Designing a Minibinder for an HNH Endonuclease

The target is an HNH endonuclease: MPIRPENRDRYPDNWPDISQHIRFDRAAGRCECVGECGRGTHPGRCPNFHDGEAYGTGSKVVLTTAHLNHQPEDCHPENLRAMCQGCHNAYDAAHRRQTRAETRRRAAENAGQLELPAA

The starting binder is: QSLEEMIAASSNDLMMYIYLIEQLEKHMKKIKDKNSIRYKSLKADLETAKKDAGETLAQLEAELAAFAAEQ

In silico complex, binder last:
């Protein structure tokens, strides 16, 4: 996952070294997703290795480093997960959907369109 | 969950574990230092995958036997 330009300054200068360590030292080149992606494609830890073929699809696997809390500034090892692009994209997509729903809800509240339900 | 759905799920899990075992063995062969943390980590994962495959196979065998008994 490439860093979006608006988020680049949120990453530490040594991010490439941090990401390399997570993906290839701690994870031993294997995706660390244990179901956080919500895809339902693997019981337990994802079987996909960097530069190999993805189980099921056969597409080339490229490991990335995900932030579990979606905050690039938080690079504590427990917040970082080596993820294949499929798991990482699905994990981020769920977050983006939640963020868009919250934005729509707050906009409706500010416009007076959303009321709390009657009991 | 129907017995047929359970059989399909167990079969899919077993196929994934077989794939994983092959990948783990492949990656371990590329590592020359068998005392490295990376090698030991992959070896531990291999032992876990073999255990999980064995349990999944046993579950699949039980499910297939139950299916045959319903016939």
């Amino acid at each position: 996952m490439p860093i979006r330009p608006e988020n680049r300054d949120r990453y530490p200068d040594n991010w490439p070294d941090i990401s390399q360590h997570i993906r290839f030292d701690r994870a031993a080149g294997r995706c660390e997703c244990v179901g956080e992606c919500g895809r339902g494609t693997h019981p337990g830890r994802c079987p996909n290795f960097h530069d190999g073929e993805a189980y099921g699809t056969g597409s080339k696997v490229v490991l990335t480093t995900a932030h579990l809390n979606h905050q690039p500034e938080d690079c504590h090892p427990e917040n970082l997960r080596a993820m294949c692009q499929g798991c990482h994209n699905a994990y981020d997509a769920a977050h983006r959907r939640q963020t868009r729903a919250e934005t729509r809800r707050r906009a409706a509240e500010n416009a007076g369109q959303l009321e709390l339900p009657a009991a | 969950q129907s017995l047929e759905e359970m059989i399909a799920a167990s079969s899919n899990d077993l196929m994934m574990y077989i794939y994983l075992i092959e990948q783990l063995e492949k990656h371990m062969k590329k590592i020359k230092d068998k005392n490295s943390i990376r090698y030991k980590s992959l070896k531990a994962d291999l032992e876990t995958a073999k255990k999980d495959a064995g349990e999944t196979l046993a579950q699949l065998e039980a499910e297939l036997a139950a299916f045959a008994a319903e016939q």

All structures and outcomes here are predictions from a structural model, plausible but untested by experiment.

Problem: What does M16L/L20E, in the binder's first helix, do?

Solution: Predicted affinity falls. M16 lies against target H42, P43, P47 and Y55, with a backbone hydrogen bond to Y55; leucine loses that bond and P47. E20 adds a salt bridge to target R30, apparently too little compensation. The starting sequence remains the working design.

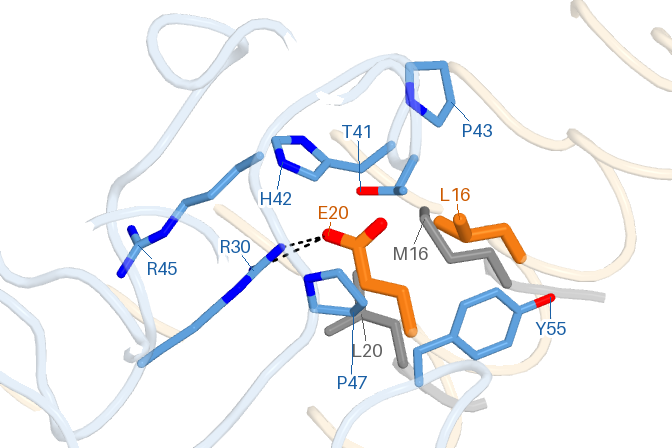
M16L/L20E near target R30, P47 and Y55, with old side chains gray, new ones orange and target residues blue. These views use one predicted model apiece and draw its polar contacts as dashes; the discussion ignores those that don't recur across predictions.

Problem: How does L24F/D45Y, adding an aromatic ring to each helix, fare?

Solution: It ranks far lower. Originally, L24 touches target F49, and D45 forms salt bridges with target R30 and R45. The new design has no reliable placement, so crowding and lost charge pairing are only possible explanations.

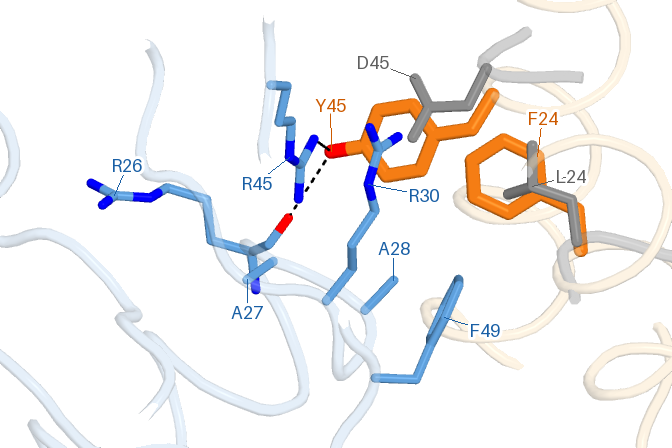
L24F/D45Y beside target R30, R45 and F49.

Problem: What about H27Y/D45I?

Solution: Predicted binding is greatly reduced. Tyrosine enlarges the side chain meeting target F49, and isoleucine cannot pair with the target arginines as aspartate does. The binder's placement is again too uncertain to describe new contacts.

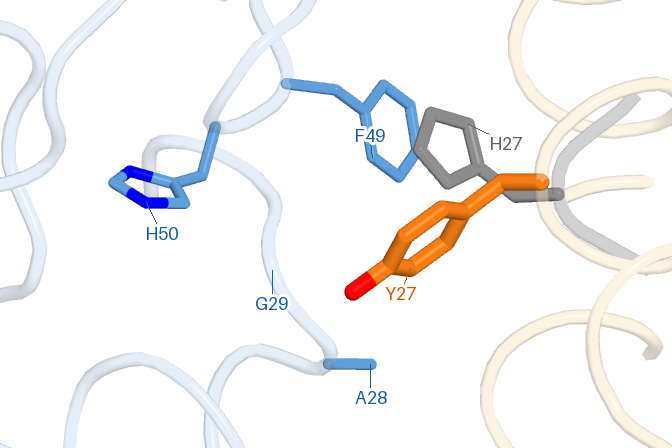
H27Y near target F49 and H50.

Problem: Where does M15W/D45Y rank?

Solution: Lower. Tryptophan rests against target Y55, which M15 only grazes. Y45 contacts both target arginines and hydrogen-bonds to R45, but the salt bridges are gone. Neutral contact seems a poor substitute for charge pairing here.

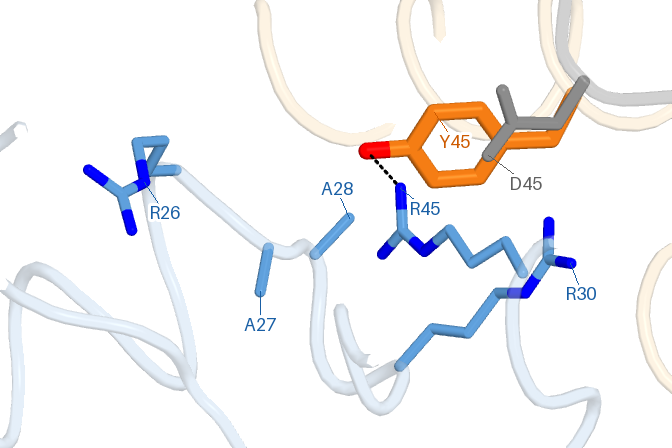
D45Y facing target R30 and R45.

Problem: Does Y17F/L42I, one replacement in each helix, change anything?

Solution: Predicted binding is essentially unchanged. Either ring at binder position 17 meets target P43, suggesting that the hydroxyl is dispensable. I42 keeps leucine's contact with target A28 but loses F49. Neither replacement is kept.

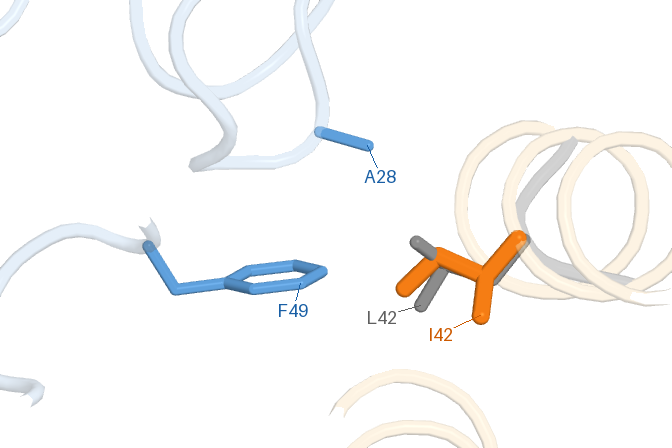
L42I beside target A28 and F49.

Problem: What follows from L20I/D45E, which preserves each residue's chemical class?

Solution: Predicted affinity is lower. L20 touches target R30 and P47, whereas isoleucine, branching nearer the backbone, reaches only P47. The longer E45 retains both salt bridges, while binder R38 loses its hydrogen bond to the backbone of target A28. Shape probably matters alongside charge.

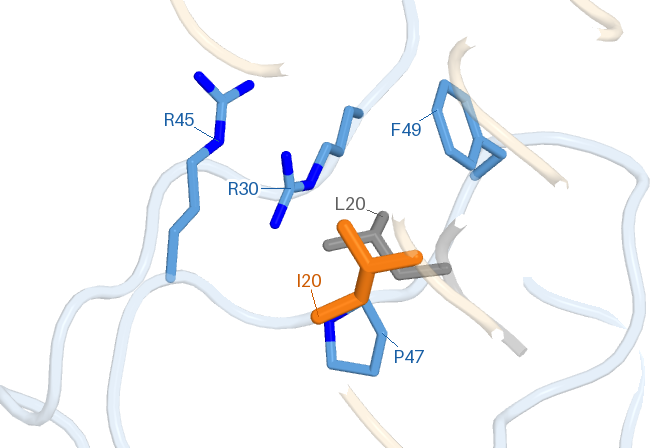
L20I near target R30 and P47.

Problem: How does Y19W/H27N, in the first helix, compare?

Solution: Predicted affinity rises, and this becomes the working design. Y19 hydrogen-bonds to the backbone of target E53 and leans on target Y55; tryptophan gives up the bond and lies against both residues. N27, like histidine, touches target F49. The broader ring may help, but either replacement could be responsible.

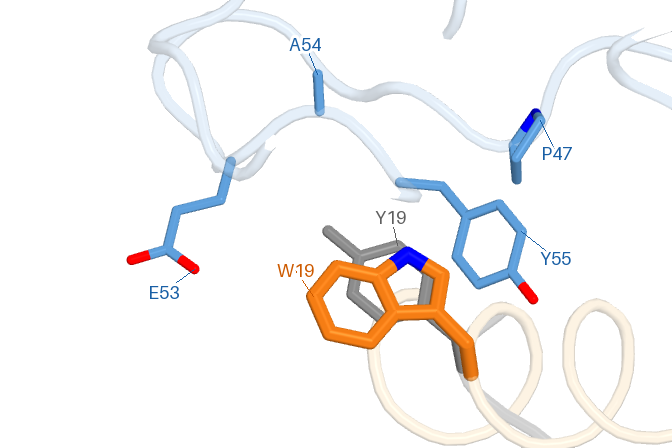
Y19W beside target E53 and Y55.

Problem: With those carried forward, what does L24F/R38Y do?

Solution: Predicted affinity falls sharply. F24 keeps target F49 and also reaches R30, while binder D45 loses its salt bridge to that arginine. In the second helix, Y38 stays on target A28 and hydrogen-bonds to its backbone. The added contacts may come at the expense of a more valuable charge pair.

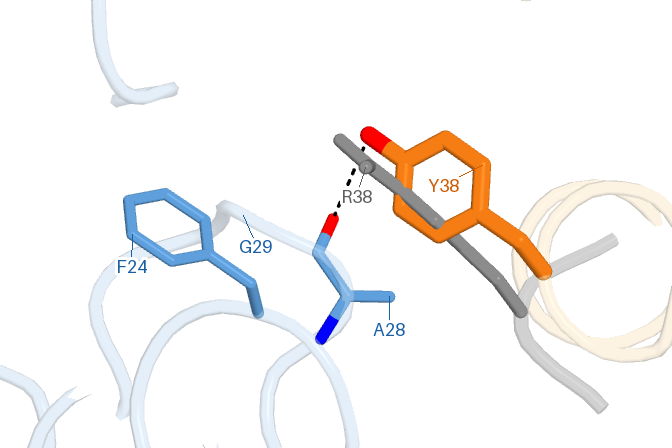
R38Y near target F24, A28 and G29.

Problem: What happens with D13G/D45W, shrinking one side chain and enlarging another?

Solution: The design ranks much lower. Glycine all but loses D13's contact with target P43 and may loosen the first helix. W45 spreads over target A28, R30 and R45 without salt bridges, and binder L42 loses A28. Bulk again seems unable to replace charge.

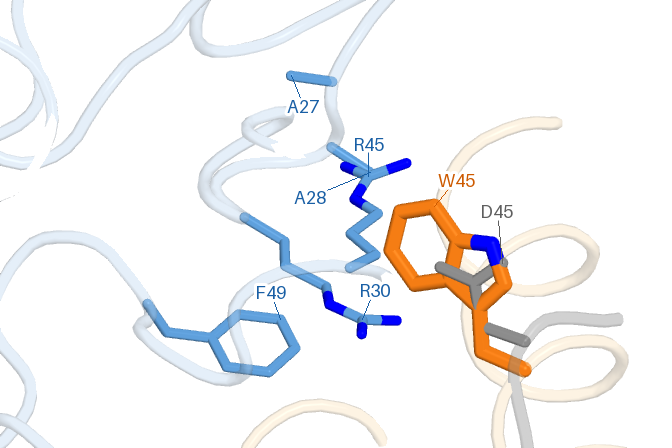
D45W facing target A28, R30 and R45.

Problem: How does L20F/R38K turn out?

Solution: Predicted binding is strongly reduced. F20 adds target F49 to leucine's partners, R30 and P47. Lysine preserves arginine's charge but scarcely reaches target A28. An oversized ring, looser contact with A28, or both could account for the drop.

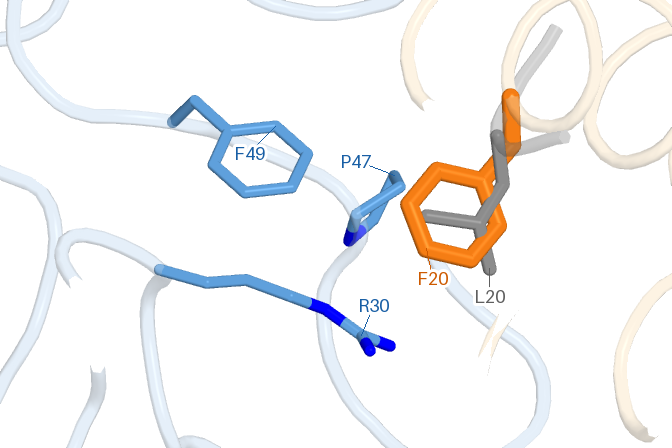
L20F among target R30, P47 and F49.

Problem: And L20Q/R38Y?

Solution: Predicted affinity is far lower. The model cannot settle on a bound arrangement, so the fate of the contacts with target R30, P47 and A28 is unknown. Polar glutamine may be ill suited to leucine's place against the proline ring.

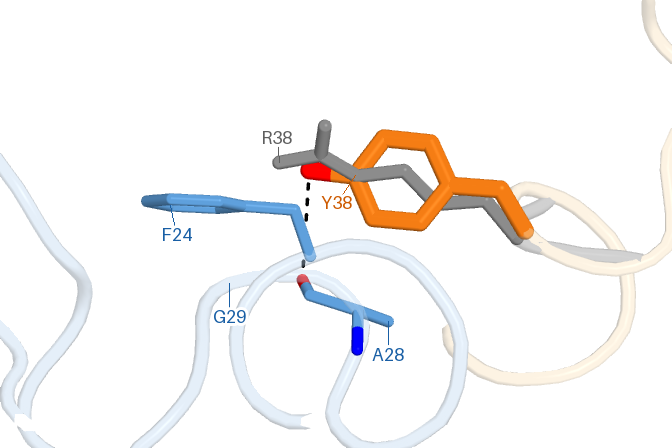
R38Y beside target F24 and A28.

Problem: What is the effect of M15Q/L20F, both in the first helix?

Solution: It ranks lower. Glutamine, like methionine, only brushes target Y55. F20 again gains target F49, but binder L42 loses target A28, and binder D45 its bridge to target R45. Since position 15 hardly participates, the ring is the likelier cause, perhaps by displacing the second helix.

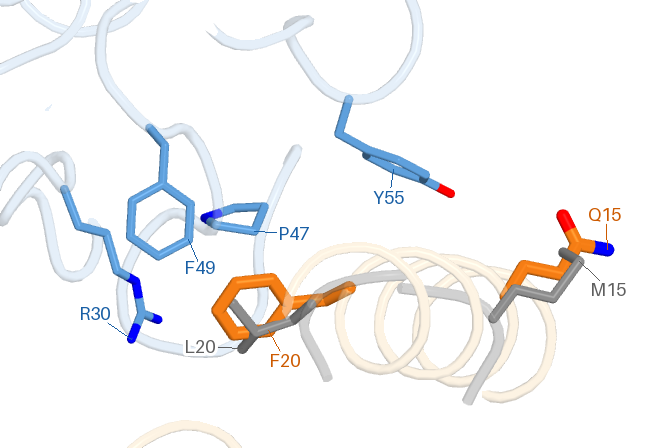
M15Q/L20F near target R30, P47, F49 and Y55.

Problem: Where does D13P/R38Y land?

Solution: Far lower in the ranking. Proline, which tends to disturb helices, keeps little of D13's contact with target P43. Y38 leaves target A28 and merely skims D25. Both helices thus give up a contact, and the cost cannot be assigned to just one.

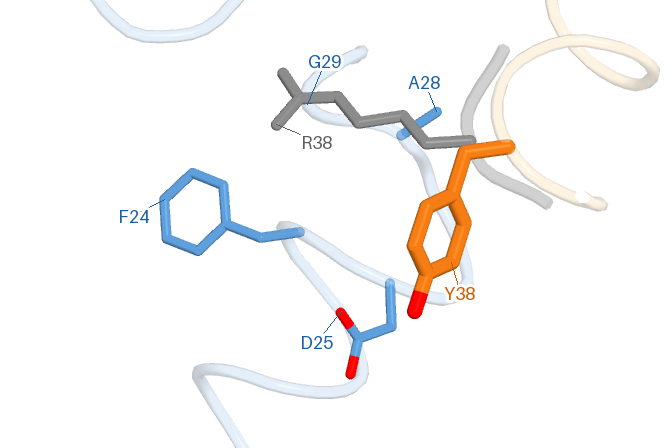
R38Y near target D25 and A28.

Problem: What comes of Y17F/N27D, in the first helix?

Solution: Predicted binding is reduced. F17 still meets target P43, but D27 loses asparagine's hold on target F49. Binder L20, Q23 and R38 also lose target R30, F49 and A28, respectively. Since Y17F is tolerated alongside L42I, suspicion falls on placing a charge beside the target's nonpolar ring.

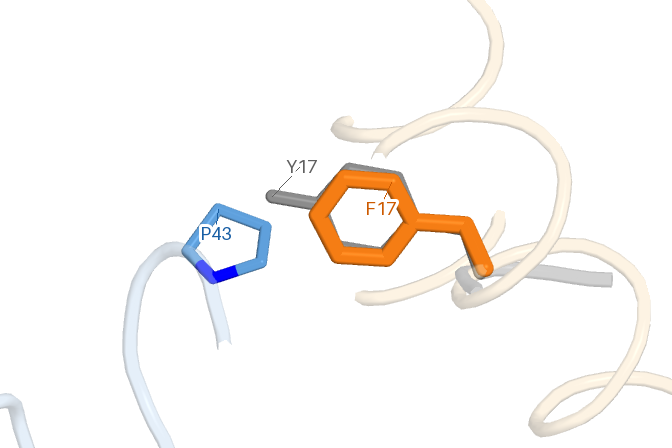
Y17F against target P43.

Problem: How does W19F/R38V, with a smaller side chain in each helix, fare?

Solution: It ranks higher and becomes the working design. F19 keeps target Y55 and trades E53 for P47, whose ring is a natural partner for an aromatic side chain. Valine maintains arginine's contact with target A28, suggesting that a compact nonpolar group suffices there. The two contributions cannot be separated.

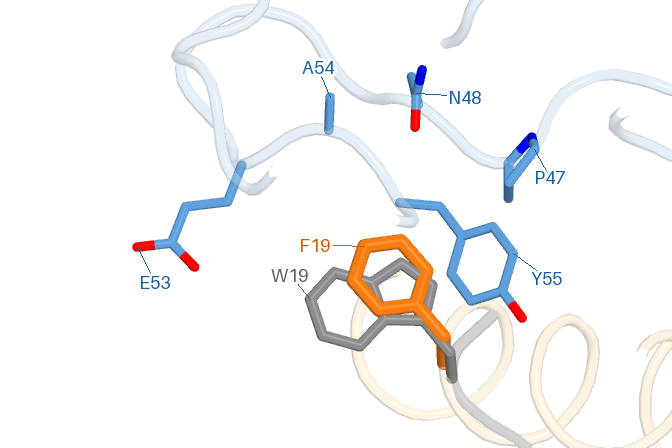
W19F among target P47, E53 and Y55.

Problem: What does S41T/G54A, in the second helix, do from here?

Solution: Predicted affinity stays about level. Threonine settles against target A28, which serine hardly reaches, while binder position 54 makes no lasting contact either way. Binder Y17 loses target P43, perhaps offsetting the gain. The working design stays as it is.

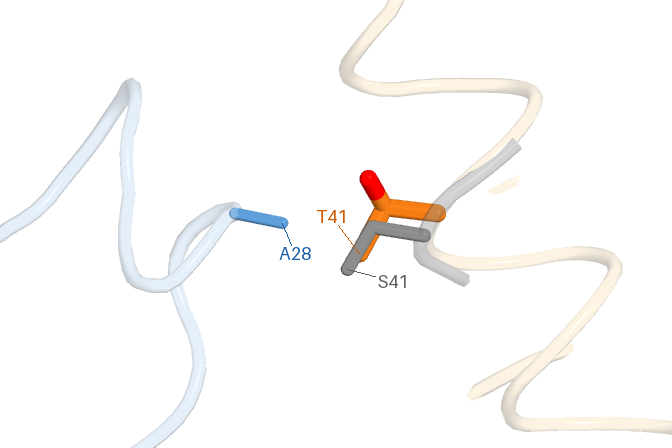
S41T beside target A28.

Problem: What about L20M/L24F, a helical turn apart?

Solution: Predicted affinity falls steeply. M20 keeps target P47 but loses R30, which F24 now touches in addition to F49. Binder D45 loses its bridge to target R45, and binder D13 and Y17 leave target P43. As with L24F/R38Y, the ring may be disturbing the nearby charge pairs.

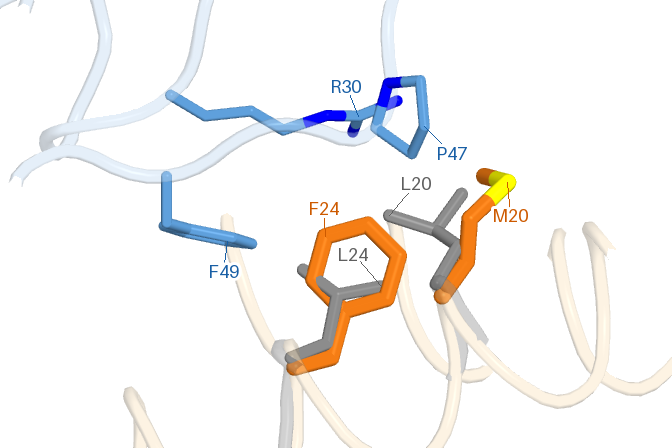
L20M/L24F near target R30, P47 and F49.

The best design overall carries Y19F/H27N/R38V, ranks higher than the start and has a confidently predicted interface: QSLEEMIAASSNDLMMYIFLIEQLEKNMKKIKDKNSIVYKSLKADLETAKKDAGETLAQLEAELAAFAAEQ

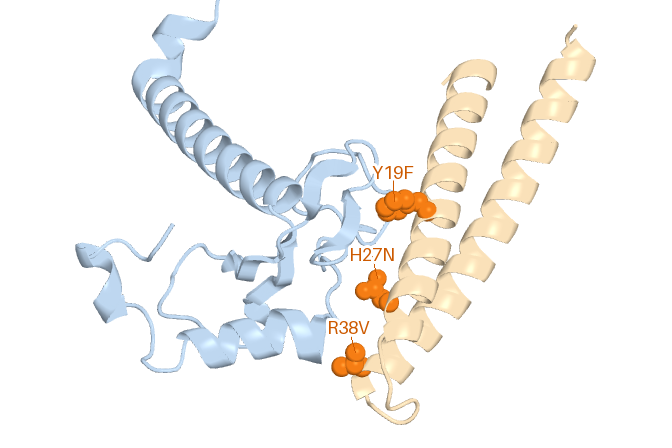
The whole final complex, with the target pale blue, the binder pale orange and the Y19F/H27N/R38V side chains as orange spheres.

What, then, does this target want? The predictions favor a short acidic side chain, binder D45, pairing with target R30 and R45, next to a mostly nonpolar face. On that face, binder M16 spans target H42, P43, P47 and Y55, binder F19 meets target P47 and Y55, and binder L20 fits against target R30 and P47. Binder D13 and an aromatic ring at position 17 cover target P43. Binder Q23, L24, L42 and a neutral N27 surround target F49, while V38 joins L42 on target A28.

The predictions argue against replacing binder D45 or L20, even with close relatives, and against phenylalanine at binder position 24, aspartate at 27, tyrosine or lysine at 38, and glycine or proline at 13. Because the replacements come in pairs, these preferences are inferences. Across the designs, extra contact is not favored when it costs a salt bridge to the target's arginines.